The target was a PepSY domain-containing protein from Lactobacillaceae.

Target sequence (residues written without a prefix): MGNLATVTPAETMKLVSLFRKNGFRGEYASIAHCETGGEDYTVVMVDAKTSVKGLFHASLADHTIQFQHVITN

Starting antibody Fv (heavy chain H: and light chain L:, each numbered sequentially): VH: QVQLQQPGAELVKPGASVKLSCKASGYTFKYSNYNWVKQRPGQGLEWIGNVSLYEGTTNYNEKFKNKATLTVDTSSSTAYMQLSSLTSDDSAFYYCVRNWYGSPMYWGQGTLVTVSA VL: EIVMTQAAPSVPVTPGESVSISCRSSKSLLFYFGNTLLNWFLQRPGQSPQLLIYRASNRASGVPDRFSGSGSETAFTLRTSRVEAEDVGVYYCMQDLEDPYTFGSGTKLELK

Predicted starting complex, target first:
Amino acid sequence: MGNLATVTPAETMKLVSLFRKNGFRGEYASIAHCETGGEDYTVVMVDAKTSVKGLFHASLADHTIQFQHVITN
Amino acid sequence: QVQLQQPGAELVKPGASVKLSCKASGYTFKYSNYNWVKQRPGQGLEWIGNVSLYEGTTNYNEKFKNKATLTVDTSSSTAYMQLSSLTSDDSAFYYCVRNWYGSPMYWGQGTLVTVSA
Amino acid sequence: EIVMTQAAPSVPVTPGESVSISCRSSKSLLFYFGNTLLNWFLQRPGQSPQLLIYRASNRASGVPDRFSGSGSETAFTLRTSRVEAEDVGVYYCMQDLEDPYTFGSGTKLELK
Repeated sequence: MGNLATVTPAETMKLVSLFRKNGFRGEYASIAHCETGGEDYTVVMVDAKTSVKGLFHASLADHTIQFQHVITN
Repeated sequence: QVQLQQPGAELVKPGASVKLSCKASGYTFKYSNYNWVKQRPGQGLEWIGNVSLYEGTTNYNEKFKNKATLTVDTSSSTAYMQLSSLTSDDSAFYYCVRNWYGSPMYWGQGTLVTVSA
Repeated sequence: EIVMTQAAPSVPVTPGESVSISCRSSKSLLFYFGNTLLNWFLQRPGQSPQLLIYRASNRASGVPDRFSGSGSETAFTLRTSRVEAEDVGVYYCMQDLEDPYTFGSGTKLELK
């Protein structure tokens, strides 16, 4: 287990802005630091229409978003 | 940033097979898709299929299922497409195209395959 | 299979004018999370295709800001303002929502 620092409101605002700029819409079920550290984040988004959850990795440093997969539970 | 290197041309005989390569260099994503696209000279574009490293799957357009075999060597970051039982209809440019889900698609320069007796 | 239709095979333009190129899909290209899986490429004479727009409206890195994409679900538009000589070529739309991925037949942009 690496750094467990809480994601700040400022980081959340930057991530939400990054997702909106890339056209992603939905509710944010969770935002957490990746275990790899740095400015990398794990984001779970819920699709408003279908309630499908998606797992994303995002980097504020690189301004990148990578959709990983739909979360099936 | 991402560059895809393909040989420029291949001259092959009818009935033979050819294996086309696509070497990725520069920045590479761990979970990439390697797509292949056919274009006959002066004509449109057809998706052949891809290898999805994220899903661990190989997916084919039904039109090419018995023509193309797609593989990836992850240790060398090189994708391959083998075309079998070549005919003149297979003469075309073949592009490799790399992407990540929902990310930009980047094209190689293409390999011109010419099938001639 | 999703059919991609580009009704205009060519569009003549005068340098400096704005132009729009249309594309329609036979099925909604809407993906989860508000995204639409529609891409635009430009193939200049003698070159491989170049990505212009991905996910309907996102401009690819290095693409001039005079290019923009819009639309949703089944109807899409690529616009370029102040057309330049290097904008000449064939524009393709393409969907990557479901297999097989499919392209439009192309729209050739030519100088008058």

Every structure and verdict here reflects a computer model's reading of the interface, with nothing measured at the bench.

## Variant 1

H:Tyr54 to Phe, L:Tyr32 to Asn and L:Gly34 to Arg: a worse predicted binder. The starting design remained the incumbent. In it, H:Tyr54 rested on the target's His69, while L:Tyr32 covered Asp47, Thr50, Val52 and Val70. The variant could not be placed reliably. Losing the broad L:Tyr32 ring may have hurt, but no mutation was tested separately.

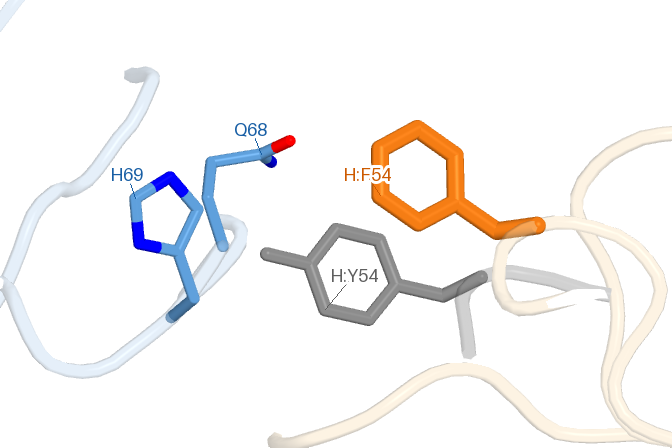
H:Tyr54 to Phe, overlaid on the earlier pose near Gln68 and His69, with the old side chain gray, the new one orange and target residues blue. Dashes in these pictures mark polar contacts in a single prediction; a bond that most other predictions lack is treated as absent in the text.

## Variant 2

The thing to know about H:Trp100 to Thr with L:Phe33 to Ala is that the pair weakened the predicted interaction. H:Trp100 had leaned on Gln66. L:Phe33, in CDR-L1, had nestled against Met45, Val46, Asp47, Gly54, Phe56 and Phe67, its backbone hydrogen-bonding to Arg25 and Asp47. No dependable pose emerged, plausibly because alanine could not fill that largely hydrophobic site.

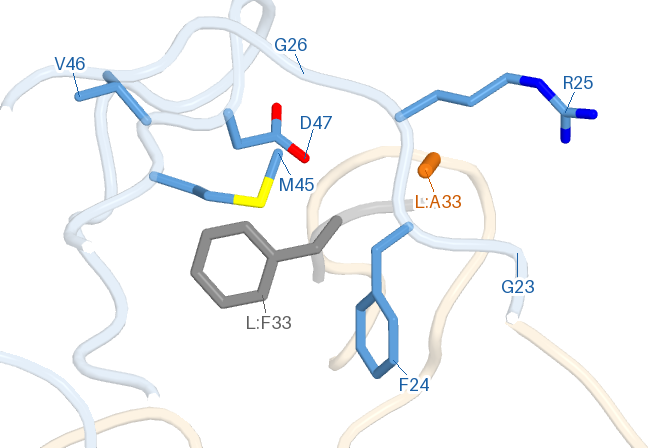
L:Phe33 to Ala near the target's Phe24, Arg25, Met45, Val46 and Asp47.

## Variant 3

L:Phe33 to Met with L:Gly34 to Lys was expected to weaken the complex. Again the pose was uncertain. Methionine kept the hydrophobic character but lacked a flat ring, and lysine added bulk and positive charge where glycine had grazed Gly23, Arg25 and Asp47. Either could have been responsible.

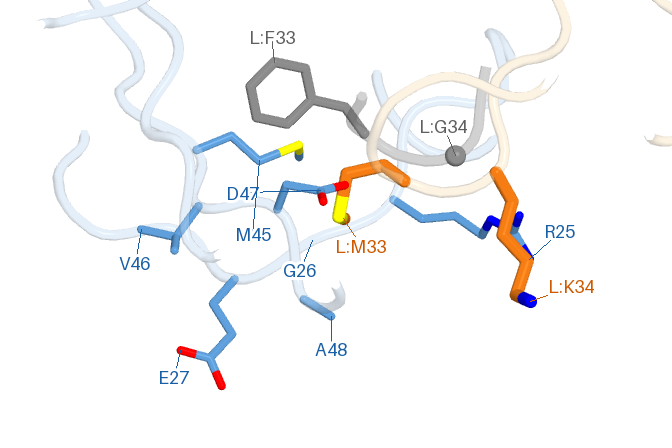
L:Phe33 to Met and L:Gly34 to Lys, overlaid on the earlier pose near Arg25, Met45 and Asp47.

## Variant 4

For H:Tyr101 to Leu with L:Asn58 to Gly, predicted binding was on par with the incumbent's. Leucine lay against Phe67 as tyrosine had, suggesting that this CDR-H3 contact needed no aromatic ring. L:Asn58 had only brushed Lys21 and Asn22, so glycine gave up little. H:Tyr31 also reached His57, but neither mutation was kept.

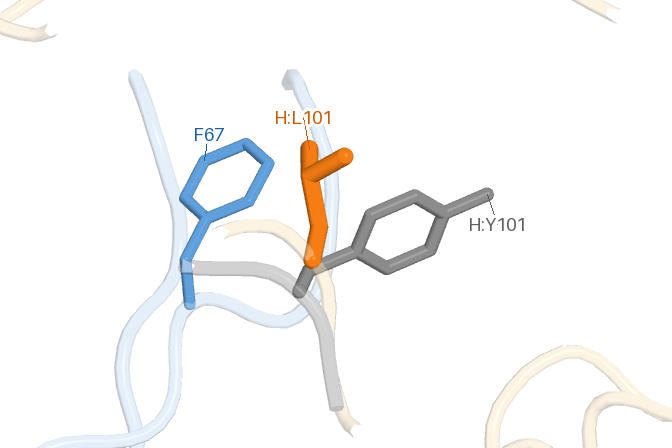
H:Tyr101 to Leu beside the target's Phe67.

## Variant 5

H:Tyr101 to Met: a better predicted binder, and the new incumbent. Both side chains packed against Phe67, so the contacts did not explain the gain. Flexible methionine may simply have fitted the ring more comfortably.

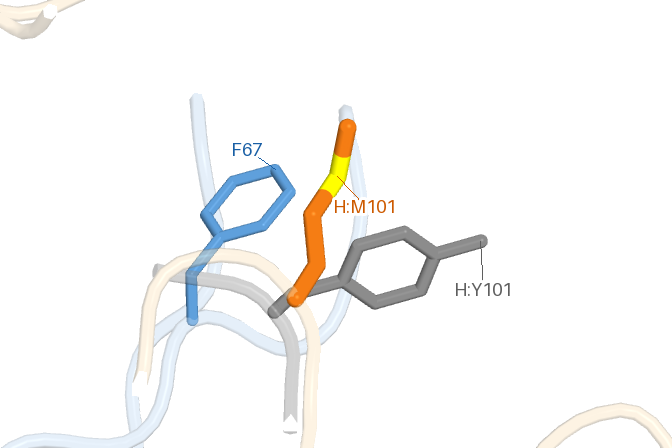
H:Tyr101 to Met beside the target's Phe67.

## Variant 6

Together, H:Thr58 to Ile and H:Trp100 to Tyr left the predicted interaction about the same, and were set aside. Neither threonine nor isoleucine touched the target consistently. Tryptophan only skimmed Phe67 in the incumbent, whereas tyrosine settled against Gln66, without a net benefit.

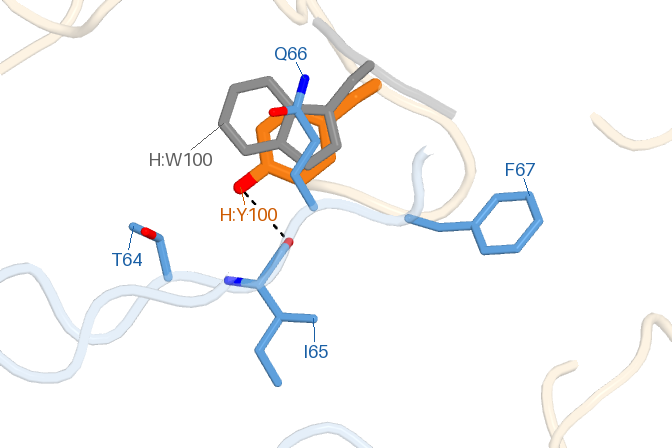
H:Trp100 to Tyr near the target's Gln66 and Phe67.

## Variant 7

H:Trp100 to Tyr with L:Asn35 to Leu was expected to strengthen the complex, and both were carried forward. Tyrosine again met Gln66. Leucine replaced a polar amide against Phe24, arguably a better match for that nonpolar ring. H:Phe29 also gained His57, and L:Phe33 gained Lys53. Comparison with variant 6 pointed toward the leucine, although it was never tested alone.

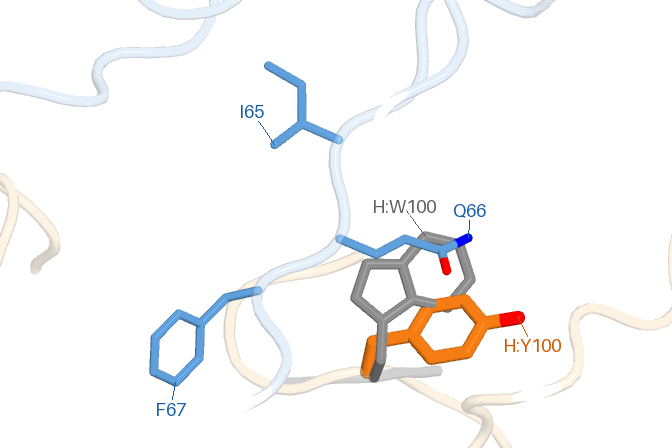
H:Trp100 to Tyr near the target's Ile65, Gln66 and Phe67.

## Variant 8

The variant carrying H:Lys30 to Gln and L:Gly34 to Leu was predicted to bind far more weakly than the incumbent. Neither H:Lys30 nor its replacement held a target contact. Leucine pressed on Arg25, which glycine had only grazed, while L:Phe33 lost Val52 and H:Phe29 lost His57. The added bulk may have nudged CDR-L1 out of place.

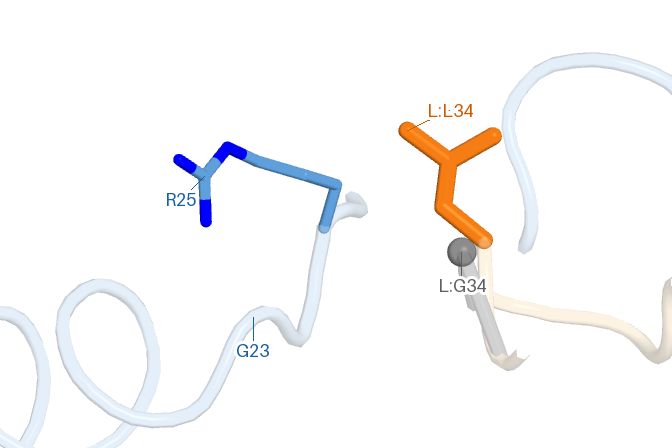
L:Gly34 to Leu beside the target's Gly23 and Arg25.

## Variant 9

H:Ser52 to His, H:Asn99 to Thr and L:Asn58 to Lys: no appreciable change in predicted binding. Both heavy-chain positions stayed clear of the target. The longer lysine reached Asn22 on the target's helix, but H:Tyr54 lost His69. The incumbent stayed.

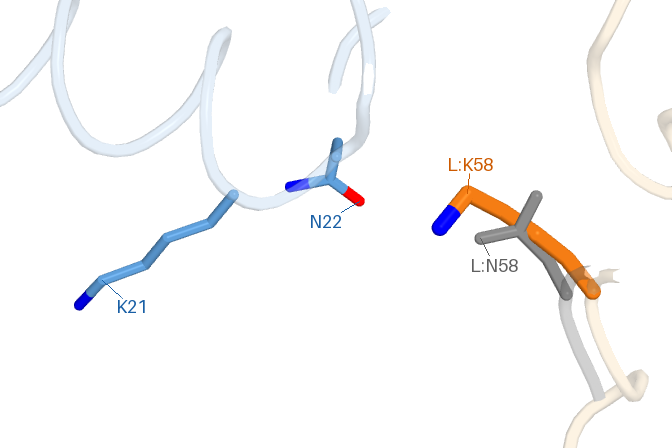
L:Asn58 to Lys near the target's Lys21 and Asn22.

## Variant 10

The thing to know about H:Gly102 to Asn, H:Pro104 to Phe and L:Asn58 to Lys is that together they greatly strengthened the predicted interaction. All three entered the incumbent, at positions that had lacked lasting contacts. H:Asn102 packed against Gln66 and Phe67 and hydrogen-bonded to the Phe67 backbone. L:Lys58 lay against Asn22 and bonded to the Lys21 backbone. H:Phe104 stayed off the target, though replacing proline could have reshaped CDR-H3.

The heavy chain also shifted. H:Tyr31 gained Asp40 and a backbone hydrogen bond to Gln68, and H:Glu55 replaced H:Tyr54 at His69. H:Tyr100 left Gln66, and H:Met101 left Phe67. Since the lysine had brought no net gain in variant 9, the CDR-H3 changes probably mattered, but none was isolated.

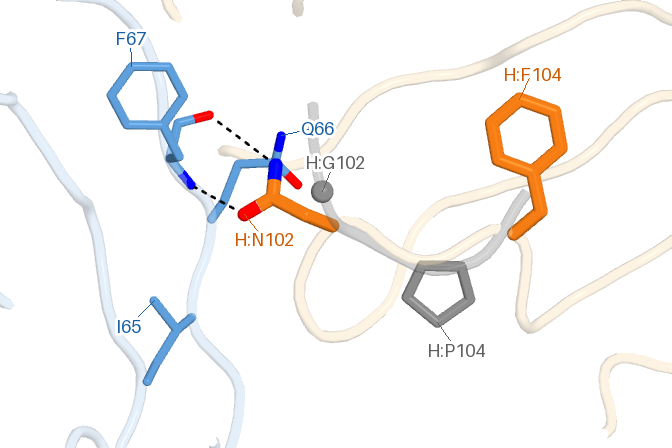
H:Gly102 to Asn and H:Pro104 to Phe, with the target's Ile65, Gln66 and Phe67.

## Variant 11

H:Asn99 to Thr was expected to leave the complex about as stable as before, and was not kept. Threonine hydrogen-bonded to Gln66, which asparagine had only brushed, and H:Glu55 bonded to His69. Such bonds can add little when they merely replace bonds to water.

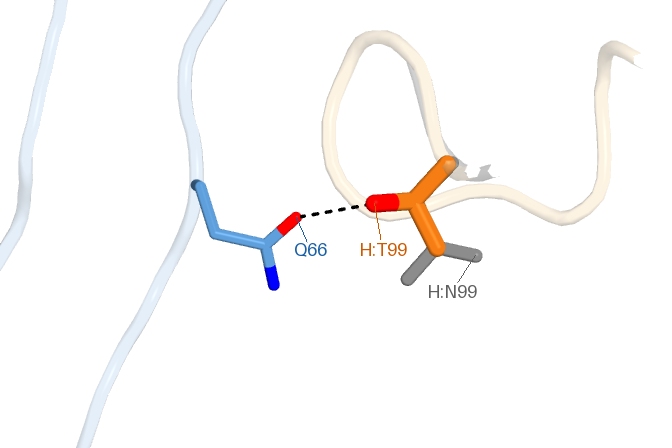
H:Asn99 to Thr beside the target's Gln66.

## Variant 12

With H:Thr28 to Glu, L:Tyr32 to Gln and L:Gly34 to Ser, predicted binding fell far below the incumbent's. No reliable pose remained to inspect. Glutamate introduced a negative charge where threonine had skirted Asp62, which might have repelled it. As in variant 1, an amide also replaced the L:Tyr32 ring and L:Gly34 gained a side chain, so the causes could not be separated.

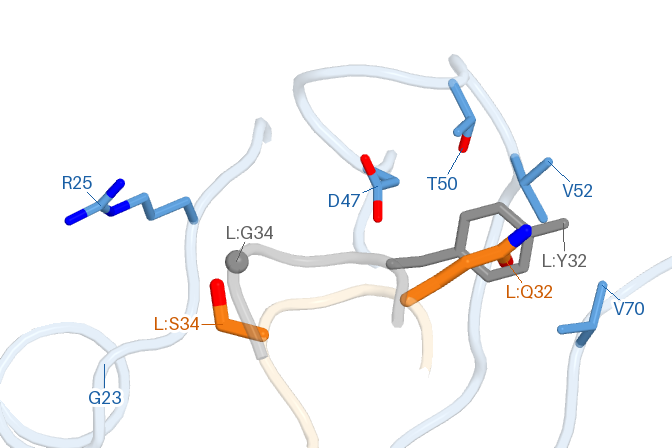
L:Tyr32 to Gln and L:Gly34 to Ser near the target's Arg25, Asp47, Val52 and Val70.

## Variant 13

H:Tyr31 to Phe, H:Tyr100 to Trp and L:Gly34 to Ile: a far worse predicted binder. In the incumbent, H:Tyr31 lay against Cys34, Asp40 and His57, while H:Tyr100 touched Thr64 and hydrogen-bonded to the His63 backbone. The variant's placement was unresolved. Losing the tyrosine hydroxyls, or crowding CDR-L1 with a branched side chain, could each have contributed.

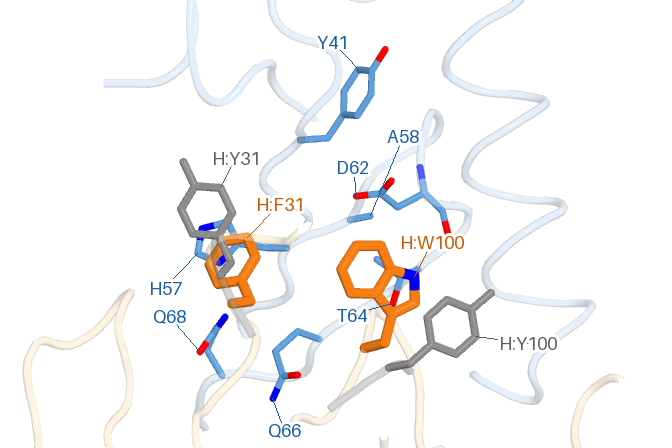
H:Tyr31 to Phe and H:Tyr100 to Trp, overlaid on the earlier pose near His57, Thr64 and Gln68.

## Variant 14

The framework mutation L:Tyr54 to Phe left the predicted interaction essentially alone, and the incumbent stood. Tyrosine had only a glancing contact with Asn22 and phenylalanine had no persistent one, so this hydroxyl appeared dispensable.

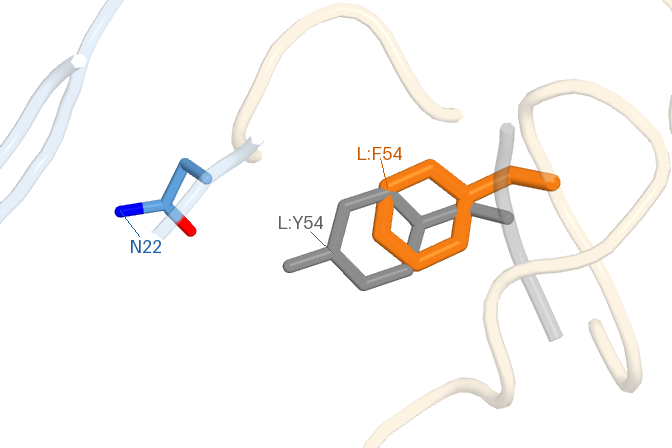
L:Tyr54 to Phe near the target's Asn22.

## Variant 15

L:Tyr32 to Trp with L:Phe33 to Ser was expected to weaken the complex severely. The variant had no trustworthy pose. Small, polar serine probably left the hydrophobic site around Met45 and Phe56 unfilled, and a larger ring next door did not compensate. Whether tryptophan alone would have fitted against Val52 and Val70 remained unknown.

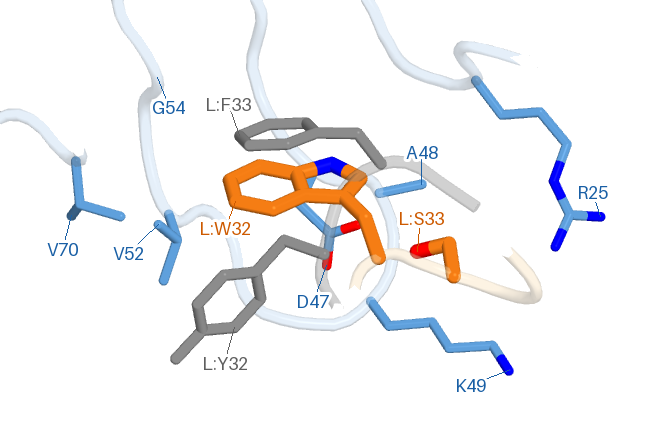
L:Phe33 to Ser and L:Tyr32 to Trp, overlaid on the earlier pose near Asp47, Val52, Gly54 and Val70.

## Variant 16

For H:Ser52 to His, computed binding roughly matched the incumbent's, and serine was retained. Both residues only skimmed Gln68, and H:Glu55 lost its His69 contact. This CDR-H2 position seemed too peripheral for a larger side chain to matter.

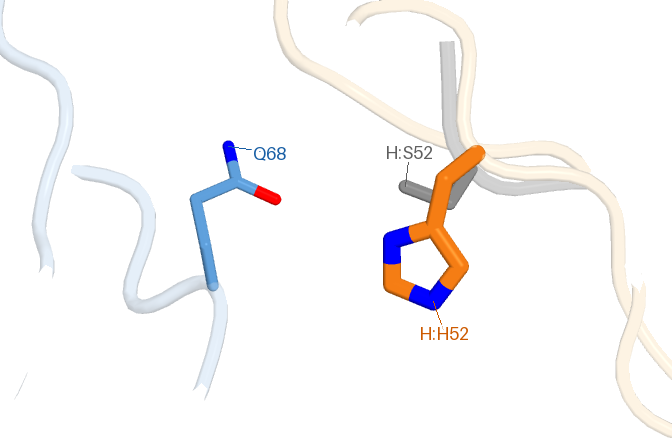
H:Ser52 to His near the target's Gln68.

## Variant 17

H:Tyr31 to Asn with H:Met101 to Gln: a worse predicted binder. H:Asn31 hydrogen-bonded to Asp62 but gave up tyrosine's contacts with Cys34, Asp40, His57 and Gln68. H:Met101 had come to rest against Asn22, Thr64 and Ile65. Glutamine kept the Thr64 contact and hydrogen-bonded to Asn22 and the backbones of His63 and Ile65. H:Tyr54 and H:Glu55 gained bonds to His57 and His69, respectively. The new polar contacts apparently did not repay the lost packing.

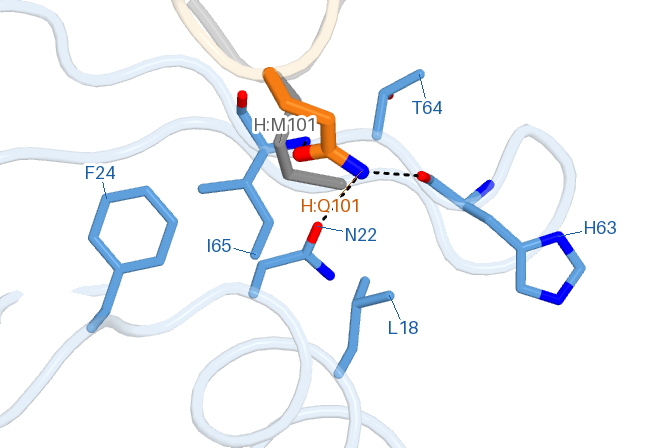
H:Met101 to Gln among the target's Asn22, His63, Thr64 and Ile65.

## What the predictions favored

The best design was variant 10, which had a confidently modelled interface and was predicted to bind far better than the start. It carried H:Trp100 to Tyr, H:Tyr101 to Met, H:Gly102 to Asn, H:Pro104 to Phe, L:Asn35 to Leu and L:Asn58 to Lys.

Final sequence: VH: QVQLQQPGAELVKPGASVKLSCKASGYTFKYSNYNWVKQRPGQGLEWIGNVSLYEGTTNYNEKFKNKATLTVDTSSSTAYMQLSSLTSDDSAFYYCVRNYMNSFMYWGQGTLVTVSA VL: EIVMTQAAPSVPVTPGESVSISCRSSKSLLFYFGLTLLNWFLQRPGQSPQLLIYRASKRASGVPDRFSGSGSETAFTLRTSRVEAEDVGVYYCMQDLEDPYTFGSGTKLELK

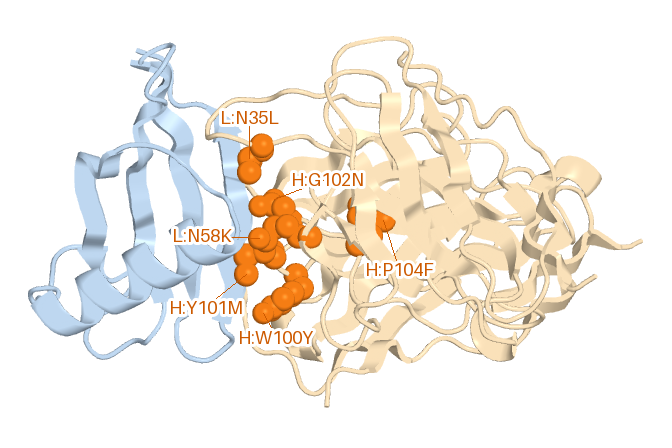
The final complex, with the target pale blue, the binder pale orange and side chains that differ from the start as orange spheres.

On the light chain, the predictions favored an intact CDR-L1: aromatic L:Phe31 against Phe67, L:Tyr32 over Val52 and Val70, and L:Phe33 against Met45, Val46 and Phe56, followed by compact L:Gly34. The best design added nonpolar L:Leu35 at Phe24, while long, basic L:Arg55 and L:Lys58 bonded to the helix backbone at Asn22 and Lys21.

On the heavy chain, they favored rings at H:Phe29, H:Tyr31 and H:Tyr54 around His57. In CDR-H3, they favored H:Tyr100 bonding to the His63 backbone, flexible, nonpolar H:Met101 against Thr64 and Ile65, and H:Asn102 bonding to the Phe67 backbone.

Every variant that altered L:Tyr32, L:Phe33, L:Gly34 or H:Tyr31 was predicted to bind worse, although each carried more than one mutation. The predictions therefore argued against disturbing these residues, and against trading close packing for extra hydrogen bonds.